# Editing an antibody against a Dabb family protein

The target is a Dabb family protein from Balneolales: MILHSVFFYLKKDAPENTAEEMQKDIKEKLSKIDSVKTIWAGPPEGIDRDVVDNDYTMSLHAQFEDLAALQRYQSDPLHVAFVEKYKPAFQEIRVFDTRIS

The starting antibody Fv, numbered sequentially along each chain: VH: DVQLVESGGGLVQPGGSRKLSCAASGFTFSNYEMHWVRQAPEKGLEWVAYISKDGSKKYYADTVKGRFTISRDNPKNTLFLQMTSLRSEDTAMYYCARFDNSGNSLRRPMDVWGAGTTVTVSS VL: DIQLTQSPASLAVSLGQRVTISCRASESVLDSFVYLLQWYQQKPGQPPKLLIYADSYLYSGVPARFSGSGSGTDFSLNIHPVEEDDIAMYFCQQTASLPYTFGGGTKLEIK

All structures and outcomes here are model predictions, untested by experiment.

## Light-chain L30I/D55S

What do isoleucine in CDR-L1 and serine in CDR-L2 do together? The modelled interface deteriorates sharply. Light-chain Leu30 originally rests against target Val83, and light-chain Asp55 forms a salt bridge with target Lys87. Serine cannot supply that charge, but with no reliable pose, neither substitution can be singled out.

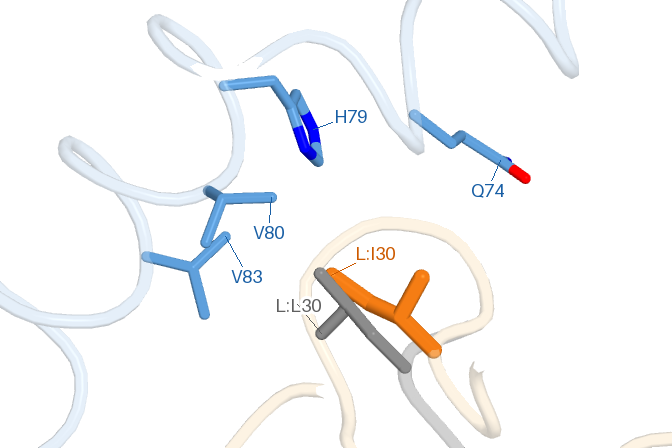
Light-chain L30I near target His79, Val80 and Val83, with old side chains gray, new ones orange and target residues blue. Dashes in these pictures mark polar contacts in a single prediction; some don't hold up in repeat predictions, and the text doesn't count them.

## Light-chain F33I/D55G

How does this pair of smaller residues fare? Far worse than the incumbent, still the starting design. Light-chain Phe33, in CDR-L1, fills a largely hydrophobic pocket of target Val6, Phe8, His79, Phe82 and Val83. Isoleucine may underfill it, while glycine removes the salt bridge. The new pose is uncertain.

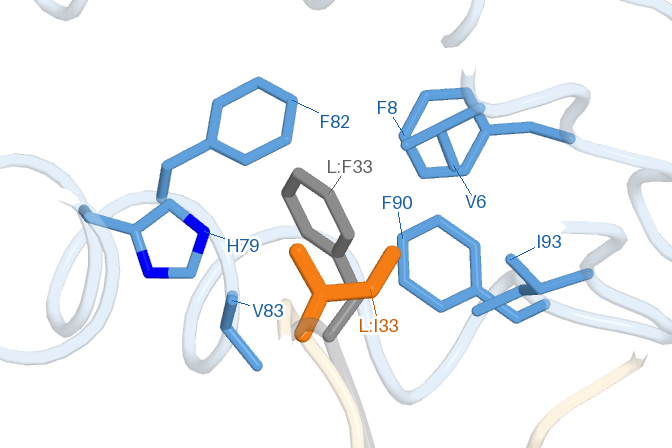
Light-chain F33I beside target Val6, Phe8, Phe82 and Val83.

## Heavy-chain R107Y, light-chain Y35F

What if CDR-H3 gains a tyrosine and CDR-L1 loses one? The modelled interface suffers badly, and no dependable pose emerges. Heavy-chain Arg107 has no steady target contact, whereas light-chain Tyr35 hydrogen-bonds to target Glu84 and lies against Glu84 and Lys87. Phenylalanine's missing hydroxyl is a plausible, unproven cause.

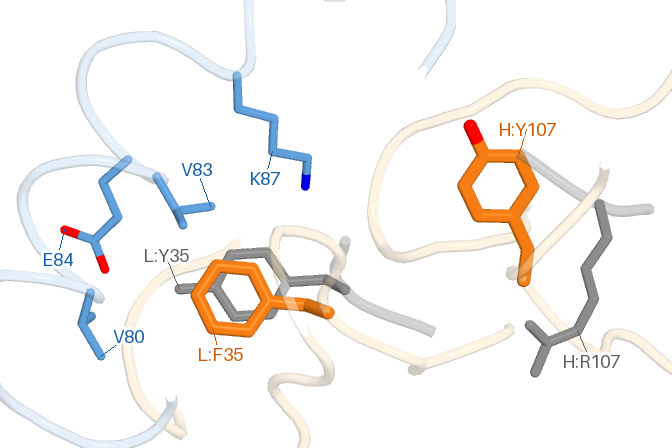
Light-chain Y35F and heavy-chain R107Y, with target Glu84 and Lys87.

## Heavy-chain N104F/S105Q

Does CDR-H3 accommodate larger side chains? The modelled interface holds roughly level, so the incumbent stays. Heavy-chain Phe104 lies against target Glu92 and Arg94, where asparagine only grazed Ile93 and Arg94. Heavy-chain Gln105 trades serine's backbone pairing with target Ile93 for packing and a backbone hydrogen bond at Glu92. Light-chain Tyr35 loses its packing on target Lys87, so gains and losses may cancel.

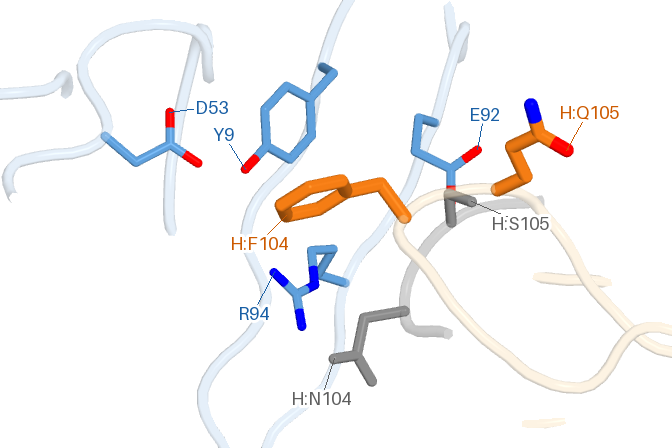
Heavy-chain N104F/S105Q near target Glu92 and Arg94, with the old binder overlaid on the new pose.

## Light-chain L30V/S32A

What comes of trimming CDR-L1? The modelled interface deteriorates, leaving the pose in doubt. Valine may fall short of target Val83, which leucine reaches. Alanine removes the hydroxyl of light-chain Ser32, which only brushes target His4, Gln74 and their neighbours.

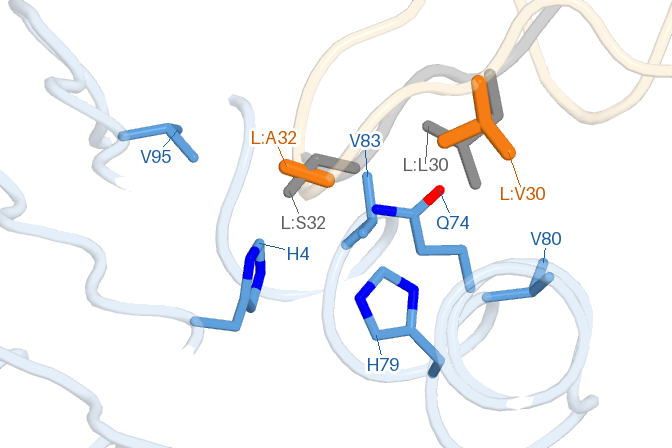
Light-chain L30V/S32A near target His4, Gln74 and Val83.

## Light-chain F33L/Y35L

Can leucines replace these CDR-L1 aromatics? The result is a steep decline, without a trustworthy pose. Leucine offers neither a broad ring for the target's pocket nor a hydroxyl for target Glu84, and either loss could matter.

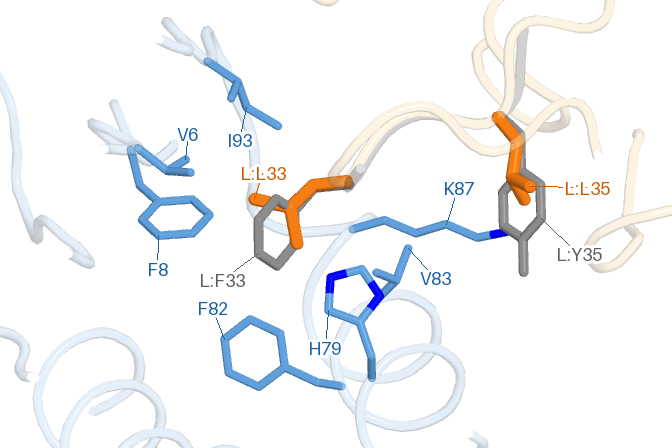
Light-chain F33L/Y35L with target Val6, Phe8, Phe82 and Lys87.

## Light-chain S32K/Y35F

What happens when lysine accompanies the tyrosine-to-phenylalanine swap? The modelled interface deteriorates severely, and the binder cannot be placed reliably. The hydroxyl that bonds to target Glu84 is gone, and lysine may be too long or unsuitably charged for the space near target His4.

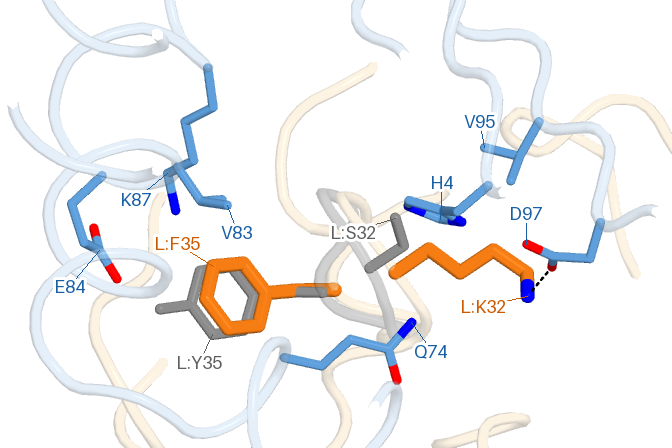
Light-chain S32K/Y35F with target His4, Gln74, Glu84 and Lys87.

## Light-chain S32D

How does aspartate fare at this position? The modelled interface improves greatly, and this design becomes the incumbent. Where serine barely reached the target, light-chain Asp32 hydrogen-bonds to target His4. A short carboxylate is a good acceptor for a histidine NH, which probably explains the gain.

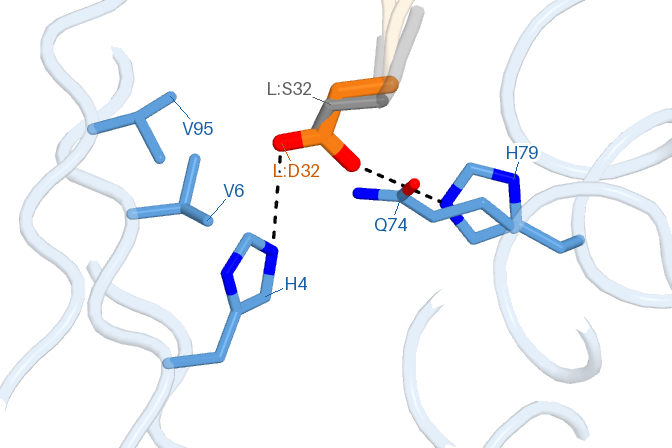
Light-chain S32D near target His4, Gln74 and His79.

## Light-chain D55Q

Can a neutral amide stand in for the CDR-L2 acid? The modelled interface deteriorates sharply. Light-chain Gln55 still reaches target Lys87, but a hydrogen bond replaces the salt bridge. As the only substitution, it suggests that the negative charge matters.

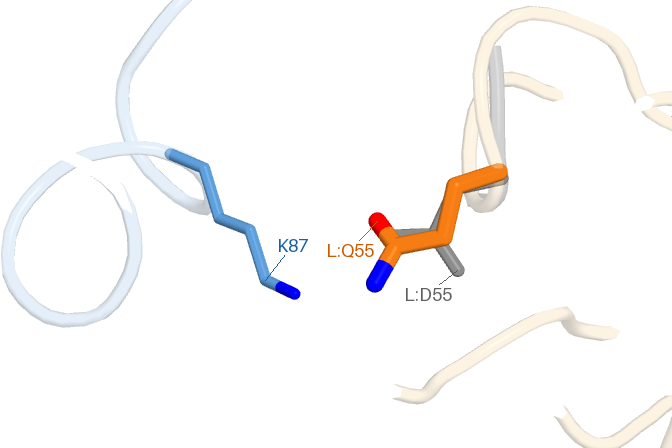
Light-chain D55Q beside target Lys87.

## Light-chain L30V/Y35E

What about valine and glutamate in CDR-L1? This design falls far behind the incumbent, with no credible pose. Valine shortens the side chain facing target Val83, while glutamate removes the tyrosine ring and may repel target Glu84.

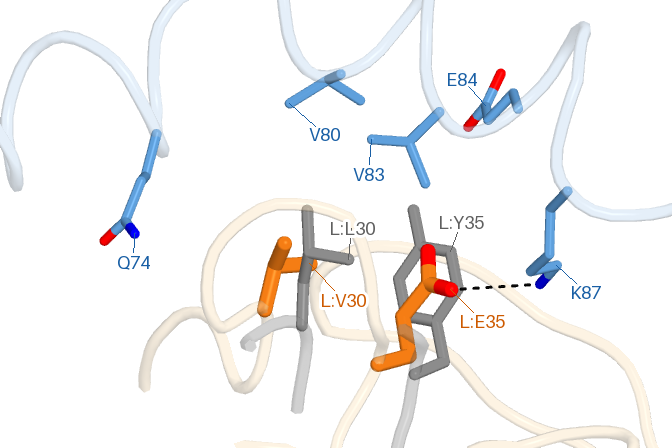
Light-chain L30V/Y35E with target Val83, Glu84 and Lys87.

## Heavy-chain D100E, light-chain F33Y

What follows from a longer CDR-H3 acid and an extra CDR-L1 hydroxyl? The modelled interface improves, and both substitutions are kept. Light-chain Tyr33 retains the pocket packing and adds hydrogen bonds to target His4 and Tyr73, while light-chain Asp32 loses its bond to His4. Heavy-chain residue 100 has no steady target contact in either form. Tyrosine is the likelier contributor, though it is never tried alone.

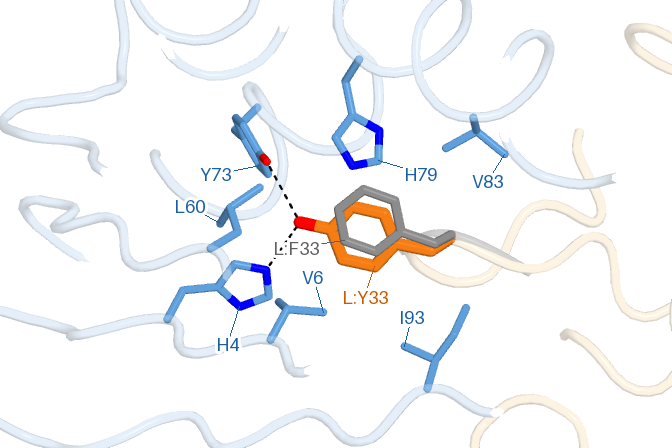
Light-chain F33Y among target His4, Val6, Tyr73 and His79.

## Light-chain L36A/Y59E

What does removing bulk from CDR-L1 and CDR-L2 do? It improves the modelled interface, giving a new incumbent. Neither position touches the target steadily before or after, so the contacts do not explain the gain.

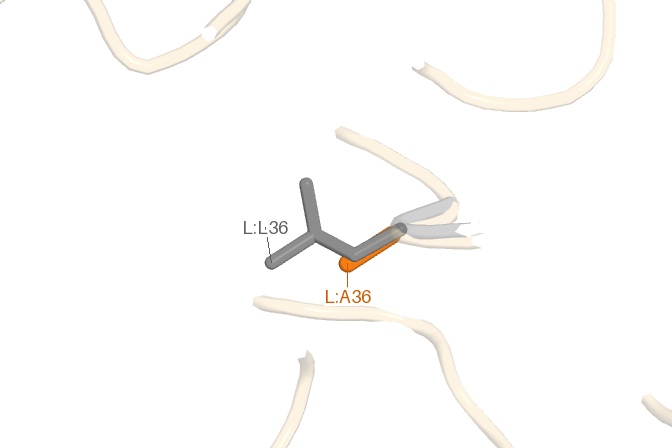
Light-chain L36A, with no target residue close enough to draw.

## Heavy-chain L106F, light-chain Y33W

Is there room for larger aromatics? The modelled interface deteriorates steeply. Light-chain Trp33 extends its packing to target Leu60 and Ile93 but loses the bonds to His4 and Tyr73. Heavy-chain Phe106 meets target Gln91 and Glu92, whereas leucine met Phe90 and Gln91. Heavy-chain Ser102 and Ser105 also lose backbone hydrogen bonds with target Arg94 and Ile93, suggesting that CDR-H3 is displaced.

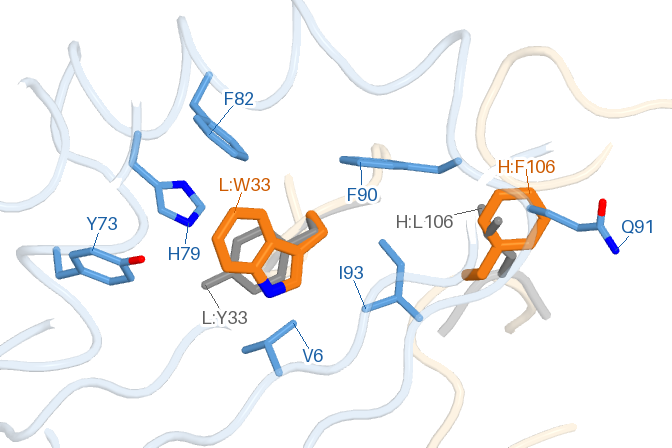
Light-chain Y33W and heavy-chain L106F with target Tyr73, Phe82, Phe90 and Gln91.

## Light-chain D32Q/Y33W

How does tryptophan do beside glutamine? The modelled interface loses ground. Light-chain Gln32 rests on target Gln74, which aspartate only skims in the incumbent. Light-chain Trp33 touches more of the pocket, but that apparently cannot offset losing tyrosine's hydrogen bonds, the neighbouring charge, or both.

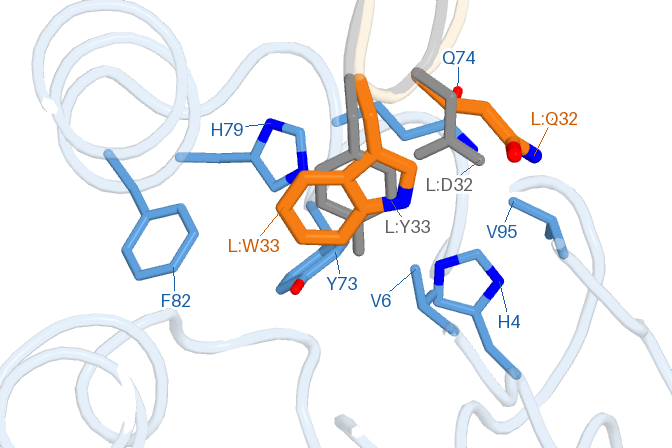
Light-chain D32Q/Y33W near target His4, Tyr73 and Gln74.

## Heavy-chain G103D, light-chain L30N

What do polar replacements in CDR-H3 and CDR-L1 bring? A large deterioration in the modelled interface. Light-chain Leu30 now sits against target Val80 and Val83, a nonpolar patch that asparagine hardly engages. Heavy-chain Asp103, like glycine, only grazes target Ile93 and Arg94, but heavy-chain Ser102 loses its backbone bond to Arg94. Either substitution could be responsible.

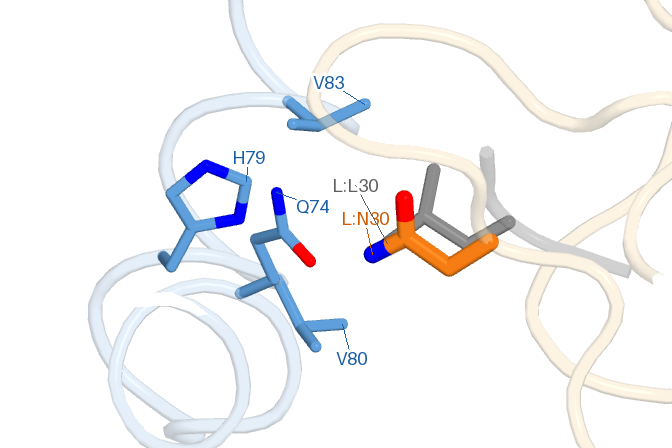
Light-chain L30N near target His79, Val80 and Val83.

## Light-chain Y33W/Y35H

Can other rings replace these tyrosines? The modelled interface ends up much poorer. Light-chain His35 hydrogen-bonds to target Glu84 and Lys87 but no longer packs against Glu84. Light-chain Trp33 again exchanges the bonds to target His4 and Tyr73 for wider packing, so touching more residues need not mean fitting better.

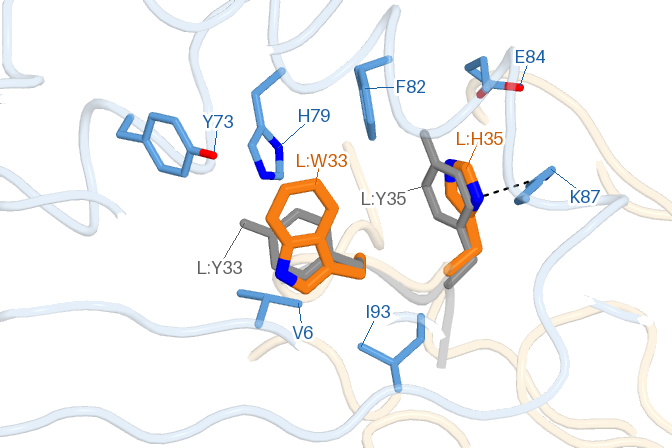
Light-chain Y33W/Y35H with target Tyr73, Phe82, Glu84 and Lys87.

## Light-chain L30I

What does isoleucine do on its own? The modelled interface deteriorates. Light-chain Ile30 still contacts target Val80 and Val83, and light-chain Asp32 even gains hydrogen bonds to target Gln74 and His79. The contacts do not explain the decline, though branching nearer the backbone may suit the loop less well.

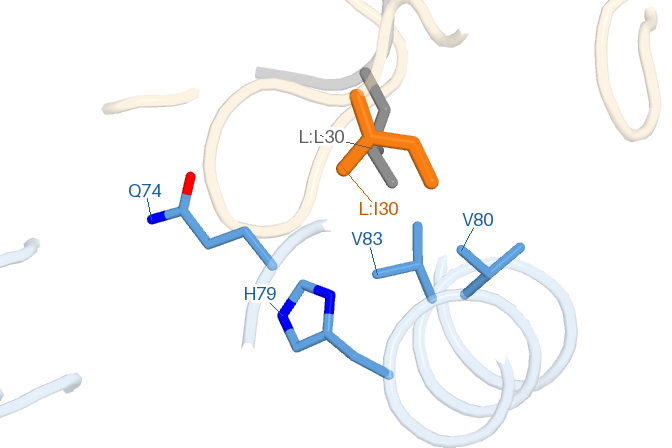
Light-chain L30I beside target Gln74, His79, Val80 and Val83.

## What this target wants

The best design carries heavy-chain D100E and light-chain S32D/F33Y/L36A/Y59E. Its interface is confidently predicted and far better than the starting one.

Its sequence: VH: DVQLVESGGGLVQPGGSRKLSCAASGFTFSNYEMHWVRQAPEKGLEWVAYISKDGSKKYYADTVKGRFTISRDNPKNTLFLQMTSLRSEDTAMYYCARFENSGNSLRRPMDVWGAGTTVTVSS VL: DIQLTQSPASLAVSLGQRVTISCRASESVLDDYVYALQWYQQKPGQPPKLLIYADSYLESGVPARFSGSGSGTDFSLNIHPVEEDDIAMYFCQQTASLPYTFGGGTKLEIK

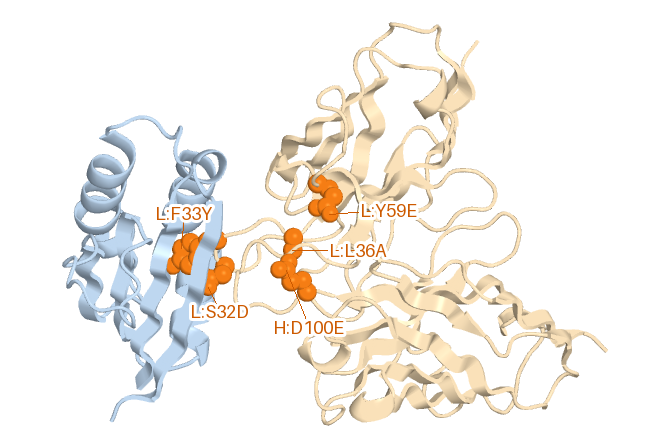
The final complex, with the target pale blue, the binder pale orange and changed side chains as orange spheres.

The predictions favor tyrosine at light-chain 33, its ring against target Val6, Phe8, His79 and Val83 and its hydroxyl reaching His4 and Tyr73. They favor leucine at light-chain 30 for target Val80 and Val83, tyrosine at 35 for Glu84 and Lys87, and an acid at 55 for Lys87. Aspartate is preferred at light-chain 32, although its bond to target His4 does not persist.

Backbone hydrogen bonds complete the modelled interface. Heavy-chain Ser102, Asn104 and Ser105 hold the target strand at Ile93 and Arg94, with heavy-chain Leu106 packed alongside. Light-chain Tyr57 bonds to the backbone of target Lys87 and Phe90.

The predictions argue against neutralizing light-chain Asp55 or replacing Leu30, even with isoleucine. Designs that replace light-chain Tyr35, or put tryptophan or an aliphatic residue at 33, also fare worse, though that evidence comes entirely from paired substitutions.